Mutating a minibinder against a nuclear transport factor 2 family protein

The target was a nuclear transport factor 2 family protein from Tsuneonella sp. CC-YZS046.

Target sequence: MPASVEERLRLIEDKLELYDLMHDYQRLADERRYKDWAECWTDDAVFENSFGSLHGKQQIYEACDGQMAVFQDQEHVIGNTRFRISGDEATGTGIVIFIGLPKVEQPGDYVMTGGHYDWRFRRTDKGWKLSYSFLRFLWSHNDRDGMFTKPT

Starting binder sequence: MTTKEQIKELNEKLKKVDPTGDAEMVTYVDGEAVPLAELIKMADKVLENESLSEEEYKEMLKNLKKMPAKMVI

Predicted structure:
């Protein structure tokens, strides 16, 4: 059976909402609005990367607060996003380029990393939320201490 | 803020992330994988030692900063 106009519109709206969610995630982190950033996640969300995992919104929130001690300013750029929706669940992939400024008065001494995301999402009564994120760190620049990739 | 004060402040934030010591996140110190709970203990020991050089405090702070840098991107 071909999808109805209403079903097709819902799919388009879902993809746009997921796109906005992940851009809001990055913008809120860059603006240091961590309470609002935490609301991008479900209560039971899992964050993973190349170095391990964090479990639950509260643990993820507390971890983010610590970044202020490392970077005085930062930028996230995401791209190559793709989403697949199945009912009230979705998956997605994308890439990130992150730039961290340890000291804003020395902007040439920045740290960069890039990597690949795998995401899972759930539709909630407050909209789509991120339920799982895996970030595989692929490369870094000026990361002499191994913040994002293993030291060589 | 002094290096010692920065270590204390950051270590207290990390304790809030994992109050039970069960987090599965690691970083590398001298080539060895060090879990968050052990890194916190290392920082506590450094803070208790009145005889350390500024270079030793800076090394602890450097290692301690690796953990929050990778926790959320």
């Amino acid at each position: 059976m071909p999808a109805s106009v209403e079903e097709r519109l819902r799919l388009i709206e879902d993809k746009l909402e997921l796109y906005d969610l992940m851009h809001d995630y990055q913008r809120l982190a860059d603006e240091r609005r961590y309470k609002d950033w935490a609301e991008c996640w479900t209560d039971d969300a899992v964050f993973e990367n190349s170095f391990g995992s964090l479990h639950g919104k509260q643990q993820i929130y507390e971890a983010c607060d610590g970044q202020m001690a490392v970077f005085q300013d930062q930028e996230h750029v995401i791209g190559n996003t793709r989403f697949r929706i199945s009912g009230d669940e979705a998956t997605g992939t994308g890439i990130v380029i992150f730039i961290g400024l340890p000291k804003v008065e020395q902007p040439g001494d920045y740290v960069m990393t890039g990597g690949h995301y795998d995401w899972r999402f759930r539709r909630t009564d407050k909209g789509w939320k991120l339920s799982y994120s895996f970030l595989r760190f692929l490369w870094s620049h000026n990361d002499r201490d191994g913040m994002f990739t293993k030291p060589t | 803020m002094t290096t010692k004060e920065q270590i204390k402040e950051l270590n207290e934030k990390l304790k809030k992330v994992d109050p039970t010591g069960d987090a599965e996140m690691v970083t590398y110190v001298d080539g060895e994988a060090v879990p968050l709970a052990e890194l916190i203990k290392m920082a506590d020991k450094v803070l208790e030692n009145e005889s350390l050089s500024e270079e030793e405090y800076k090394e602890m702070l450097k290692n301690l900063k690796k953990m929050p840098a990778k926790m959320v991107i």

Nothing was measured in a laboratory: the structures were predicted, and each effect was judged by a computed score for the interface.

1. The first mutant combined D18Y and Y28L and was far inferior to the starting design by the score. Binder Asp18, in a loop, had only grazed target Gln59, whereas Tyr28, in the binder's first strand, had rested against target Phe51 and Lys150. The mutant could not be placed on the target with confidence. Losing an aromatic partner for Phe51 was a plausible cause, but the two mutations were not separated.

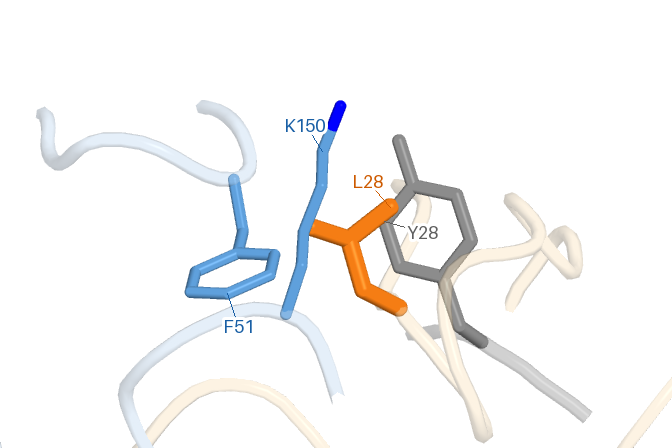
Y28L beside target Phe51 and Lys150, with the mutant overlaid on the earlier pose, the old side chain in gray, the new one in orange and target residues in blue. Each close-up shows one of several predicted models, with close polar atoms joined by dashes; some don't hold up in repeat predictions, and the text doesn't count them.

2. M25Q alone also gave a far inferior score. In the first strand, binder Met25 had lain against target Phe47, Asn49 and the stretch from Phe51 to Leu54; with glutamine, no reliable pose emerged. Glutamine is close to methionine in length but ends in a polar amide, so this largely hydrophobic patch probably needed a nonpolar side chain.

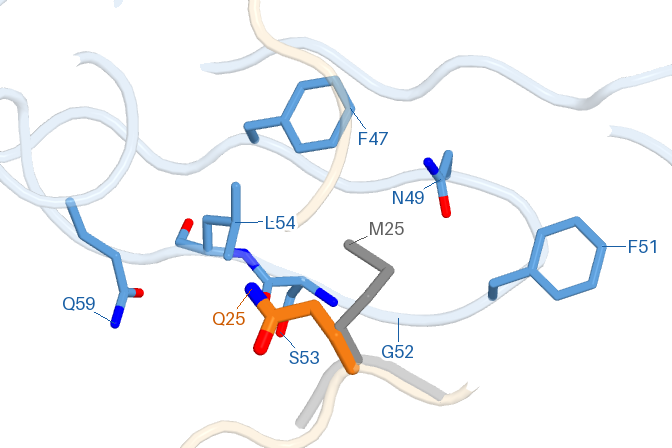
M25Q, overlaid on the earlier pose, among target residues including Phe47, Asn49, Phe51 and Leu54.

3. Pairing L10T with E24A made the binder far inferior by the score, and its placement became uncertain. Leu10, in the binder's first helix, had been at the fringe of target Gly66 and Ala69, while strand residue Glu24 had hydrogen-bonded to target Ser53. Alanine cannot form a side-chain hydrogen bond, and threonine suits a helix less well than leucine, so either mutation could have been responsible.

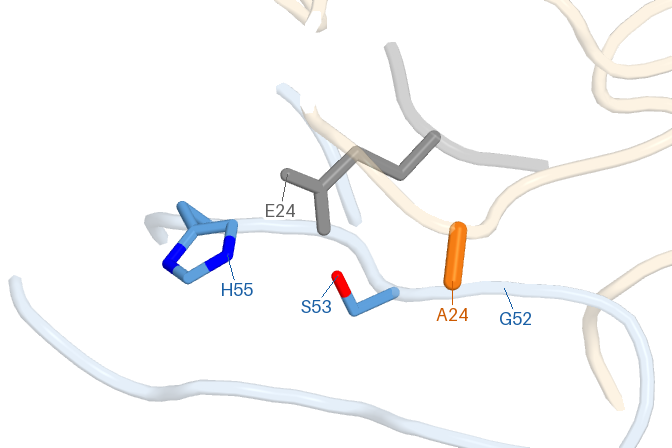
E24A next to target Gly52, Ser53 and His55.

4. The mutant carrying K13E and K16Y, both in the first helix, scored as far inferior. Binder Lys13 had formed a salt bridge with target Asp65, and binder Lys16 had just reached target Glu62. The prediction gave no dependable pose afterward. Removing two positive charges and adding a negative one beside this acidic surface may have turned attraction into repulsion.

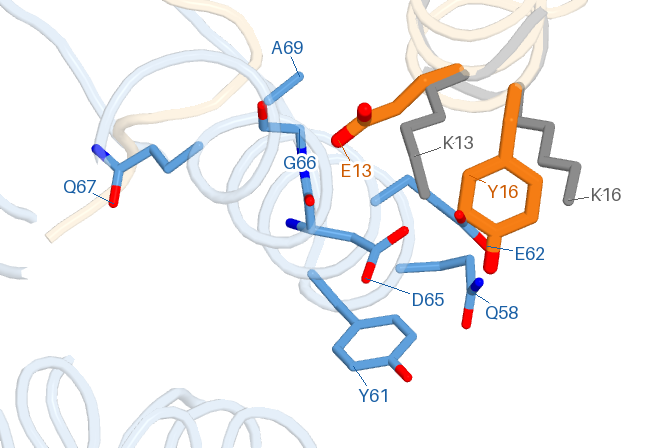
K13E and K16Y, overlaid on the earlier pose, facing target residues including Tyr61, Glu62 and Asp65.

5. With K16R and Y28Q, the design was far inferior by the score and had no settled position on the target. Arginine preserved the positive charge near target Glu62, but glutamine removed the ring that had met target Phe51 and Lys150. Together with mutant 1, this suggested a role for binder Tyr28, although neither mutant changed it alone.

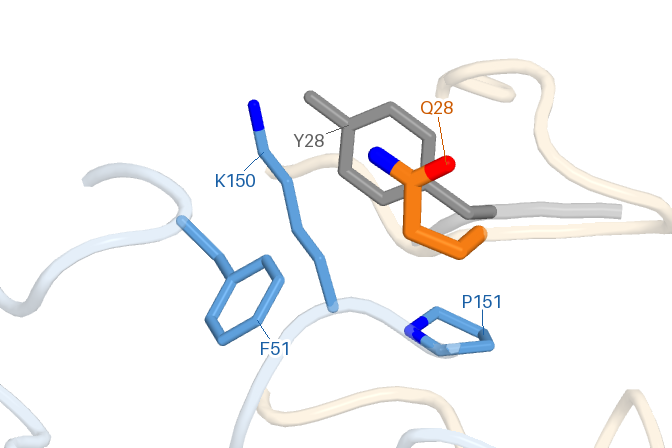
Y28Q, overlaid on the earlier pose, with target Phe51, Lys150 and Pro151.

6. K16F and K62G together proved far inferior by the score. Lys62, in the binder's third helix, had lain against target Asp145 and formed a salt bridge with it, while binder Lys16 had made only a marginal contact. Glycine removes that charge and tends to loosen helices, which might explain why no trustworthy pose was found, though K16F could also have contributed. The starting design remained the running best.

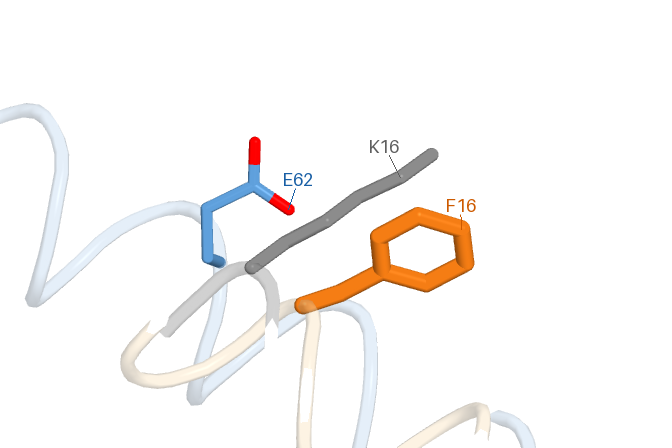
K16F near target Glu62.

7. The single mutation M25F was superior by the score and became the running best. Binder Phe25 met the same target residues as methionine had: Phe47, Asn49 and Phe51 through Leu54. Elsewhere, binder Lys66 gained contact with target Met147, and binder Glu24 lost a hydrogen bond to target Ser53, though their backbones were paired. A rigid aromatic ring probably filled the patch better, consistent with the poor showing of polar glutamine.

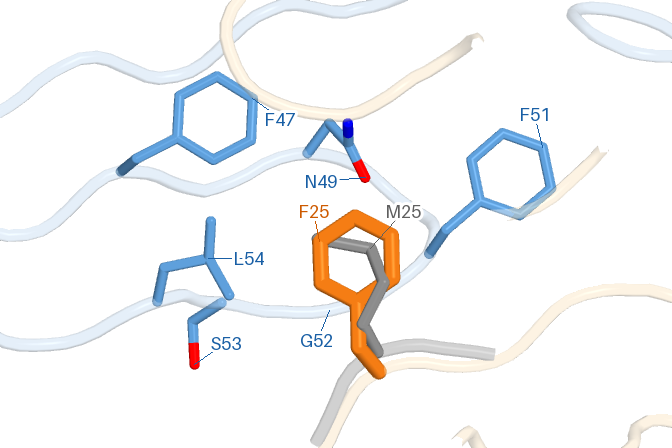
M25F against target Phe47, Asn49, Phe51, Gly52, Ser53 and Leu54.

8. Adding E24L and K70N gave a mutant far inferior by the score to the new running best. Binder Leu24 kept the backbone pairing with target Ser53. In the binder's third helix, Asn70, like the lysine before it, touched target Phe51, Phe137 and Phe148 and hydrogen-bonded with target Asn49 and Met147. Binder Lys66 lost its contact with Met147, but so small a difference did not explain the large drop.

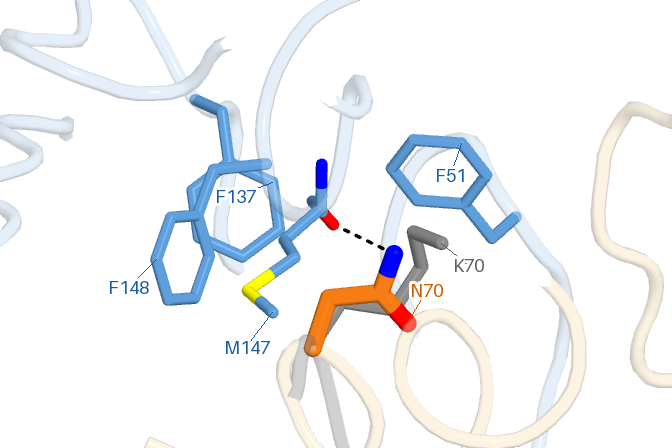
K70N among target Phe51, Phe137, Met147 and Phe148.

9. The score rated the combination of K16Y and F25Y far inferior, and the binder could no longer be positioned reliably. Tyrosine added a hydroxyl to the ring that had sat against target Phe47, Phe51 and Leu54. A penalty for polarity there would agree with M25Q. However, K16Y, near target Glu62, had also been part of mutant 4 and could not be cleared of blame.

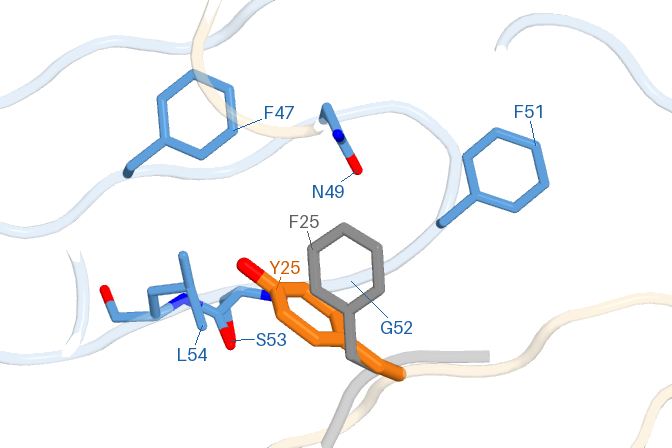
F25Y with target residues including Phe47, Asn49, Phe51 and Leu54.

10. A23V with P68F was superior by the score, and both were carried forward. In the third helix, binder Pro68 had touched target Gly66 and Val70; Phe68 also reached target Ala63 and hydrogen-bonded through its backbone to target Gln67. Binder loop residue Val23 brushed target Ser53 and Leu54 as well as Gln59. Among other shifts, the backbone of binder Val72 gained a bond to Gln67, while that of binder Val17 lost one to Gln59. Replacing proline may have improved both helix geometry and packing, but its share of the gain was not isolated.

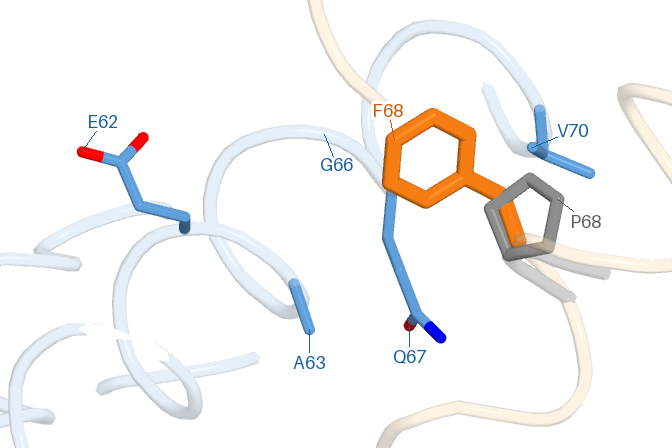
P68F along target Glu62, Ala63, Gly66, Gln67 and Val70.

11. I73L left the score about unchanged and was not kept. The binder's last residue still hydrogen-bonded through its backbone to target Tyr25 and Tyr117 and nestled among target Phe98, Leu135, Phe137 and Phe148. It lost contact with target Val96, while binder Lys70 gained contacts with target Gly146 and Met147. This hydrophobic pocket apparently accepted either branching pattern in a side chain of the same size.

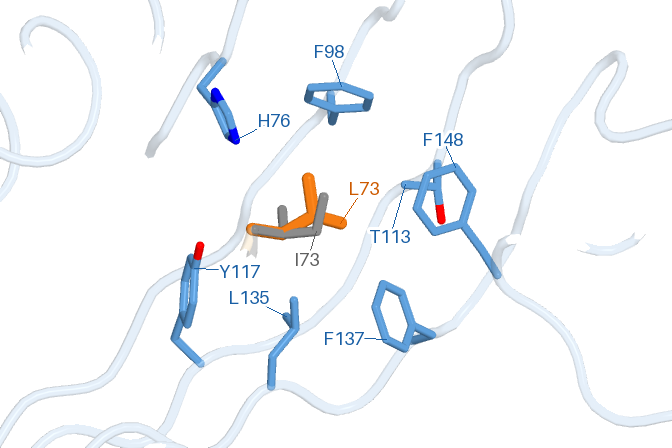
I73L surrounded by target residues including Phe98, Tyr117, Leu135, Phe137 and Phe148.

12. The mutant with K13Q and M71T scored about level with the running best, which stayed in place. Binder Lys13 had by then only skimmed target Asp65 and Gly66, whereas Gln13 hydrogen-bonded to target Glu62. In the third helix, binder Thr71 kept methionine's contact with target Ala63 and added hydrogen bonds to that residue's backbone and to target Gln67. Meanwhile, binder Val72 and Ile73 lost backbone bonds to target Gln67 and Tyr117, respectively, so gains and losses may have cancelled.

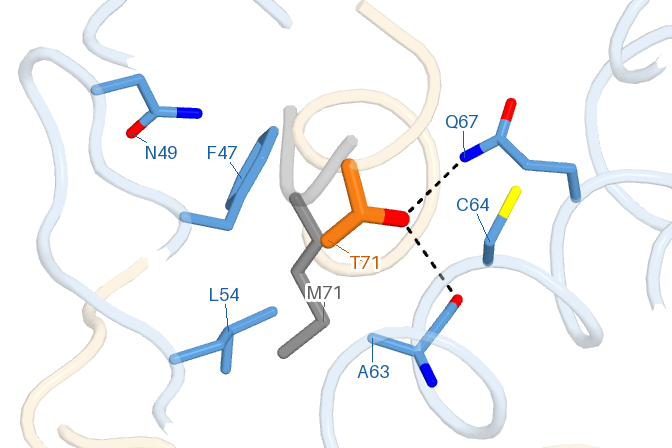
M71T near target residues including Leu54, Ala63, Cys64 and Gln67.

13. Y57R made no appreciable difference to the score and was not carried forward. At this position in the binder's third helix, neither tyrosine nor arginine made a lasting contact with the target. Its distance from the interface probably explained why exchanging an aromatic side chain for a charged one mattered so little.

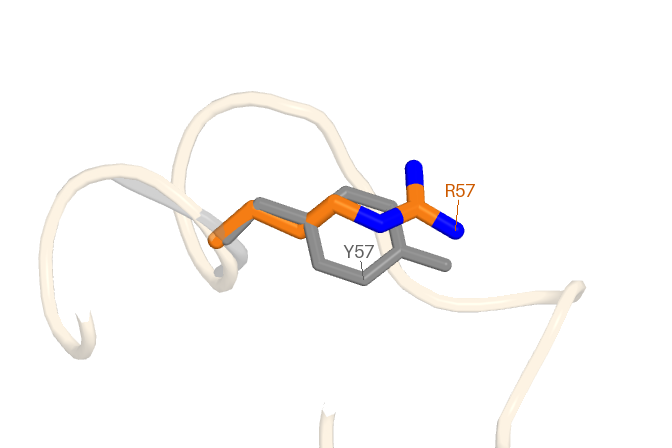
Y57R, with no target residue close enough to be drawn.

14. Together, K16F and V72F roughly tied with the running best, and neither was kept. Binder Phe16 lay against target Glu62, as lysine had. In the binder's terminal loop, Val72 had touched target Trp37 and Ala63, but Phe72 instead met target His76, Phe98, Leu135, Phe137 and Phe148, and its backbone bond switched from target Gln67 to Asn49. Binder Ala69 lost contacts with target Gln67 and Phe71. The larger ring seemed to trade one hydrophobic arrangement for a comparable one.

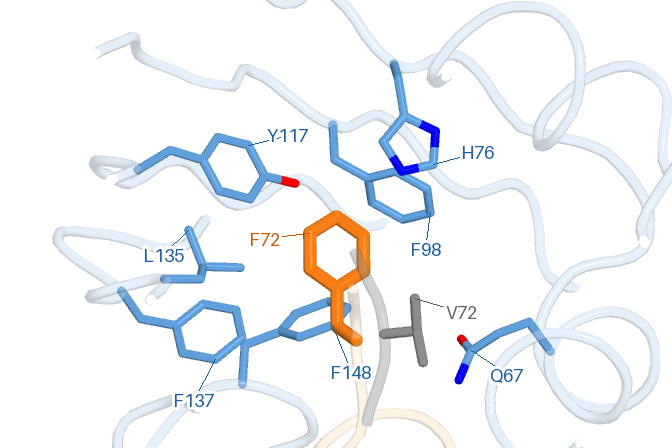
V72F with target residues including Gln67, His76, Phe98, Leu135, Phe137 and Phe148.

15. K65E and F68M, both in the third helix, produced a mutant superior by the score, which became the running best. Binder Glu65 retained contact with target Val70 and formed a salt bridge with target Arg144, which a lysine would tend to repel. Binder Met68 still touched target Gly66 and Val70 but lacked phenylalanine's contacts with Ala63 and Gln67. Nearby, binder Lys66 gained contact with Arg144 and a hydrogen bond to the backbone of target Asp145. Better charge pairing was a reasonable explanation, though neither mutation was tested alone.

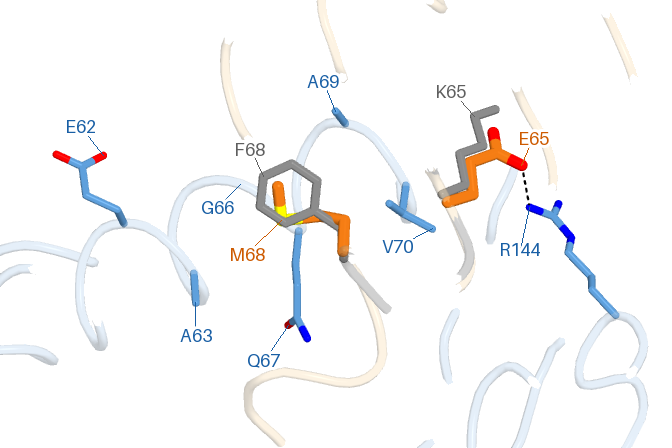
F68M and K65E beside target residues including Gly66, Val70 and Arg144.

16. Introducing A69Y and M71Y left the binder far inferior by the score. Binder Ala69, in the third helix, had fitted against target Phe71, Met147 and Phe148, with a backbone hydrogen bond to target Gln67. Tyr69 reached target Val70 but lost that bond and Phe148, while binder Tyr71 kept target Ala63 and lost Leu54. The salt bridge from binder Glu65 to target Arg144 also disappeared. One or both rings were probably too bulky for this closely fitted helix face.

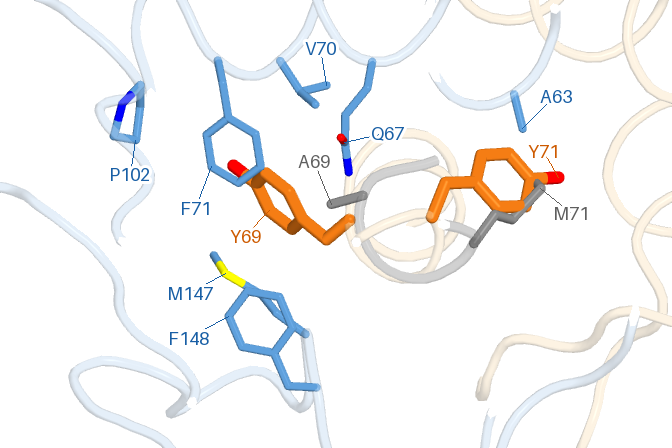
A69Y and M71Y among target residues including Ala63, Gln67, Phe71, Met147 and Phe148.

17. V17K combined with E65V was far inferior by the score and was discarded. In the first helix, binder Val17 had rested on target Glu62 and Ala63. Lys17 stayed against Ala63, hydrogen-bonded to the Glu62 backbone and formed a salt bridge with target Asp65, but binder Lys13 and Lys16 lost their packing on that target helix. Binder Val65 kept target Val70 but could not pair with Arg144. Either loss may have outweighed the new polar contacts.

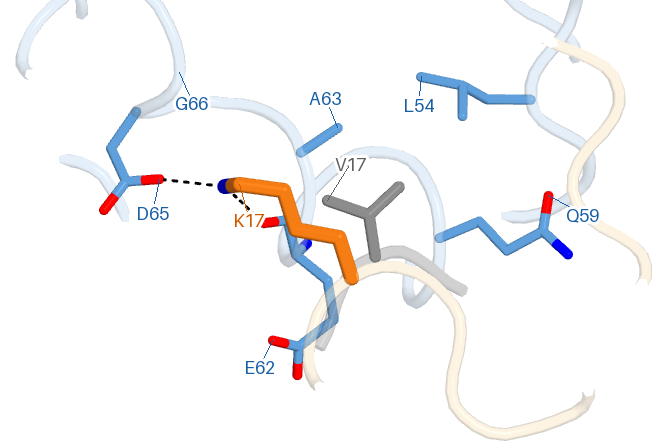
V17K facing target residues including Glu62, Ala63 and Asp65.

The best design overall was mutant 15, which carried A23V, M25F, K65E and P68M relative to the start. It was far superior to the starting design by the score, and its interface was predicted with confidence.

Final binder sequence: MTTKEQIKELNEKLKKVDPTGDVEFVTYVDGEAVPLAELIKMADKVLENESLSEEEYKEMLKNLEKMMAKMVI

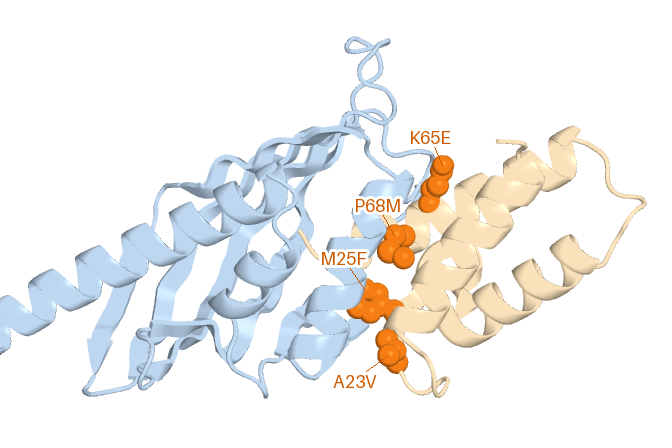
The whole final complex, with the target in pale blue, the binder in pale orange and the side chains that differ from the start as orange spheres.

The predictions favored a binder whose first strand paired, through the backbones of Glu24 and Val26, with target Ser53 and Phe51. The clearest preference was for a large nonpolar side chain at binder position 25, where phenylalanine surpassed methionine and glutamine fell far behind. An aromatic residue at position 28 also appeared useful, although that evidence came only from double mutants.

The binder's third helix and tail carried much of the remaining interface. The favored combination had an acidic residue at position 65 opposite target Arg144, methionine or phenylalanine in place of proline at 68, and a small alanine at 69. Hydrophobic residues at 72 and 73 occupied the target's aromatic-rich pocket, with some latitude in shape. On the binder's first helix, the best design kept a compact valine at 17 against target Glu62 and Ala63.

The predictions argued against polarity at binder position 25 and against paired bulky rings at 69 and 71. Less certainly, because the mutations came in pairs, they disfavored an acidic residue at 13 near target Asp65 and the loss of binder Lys62 or Lys70. Added hydrogen bonds and salt bridges did not reliably improve predicted binding when neighboring contacts were lost in exchange.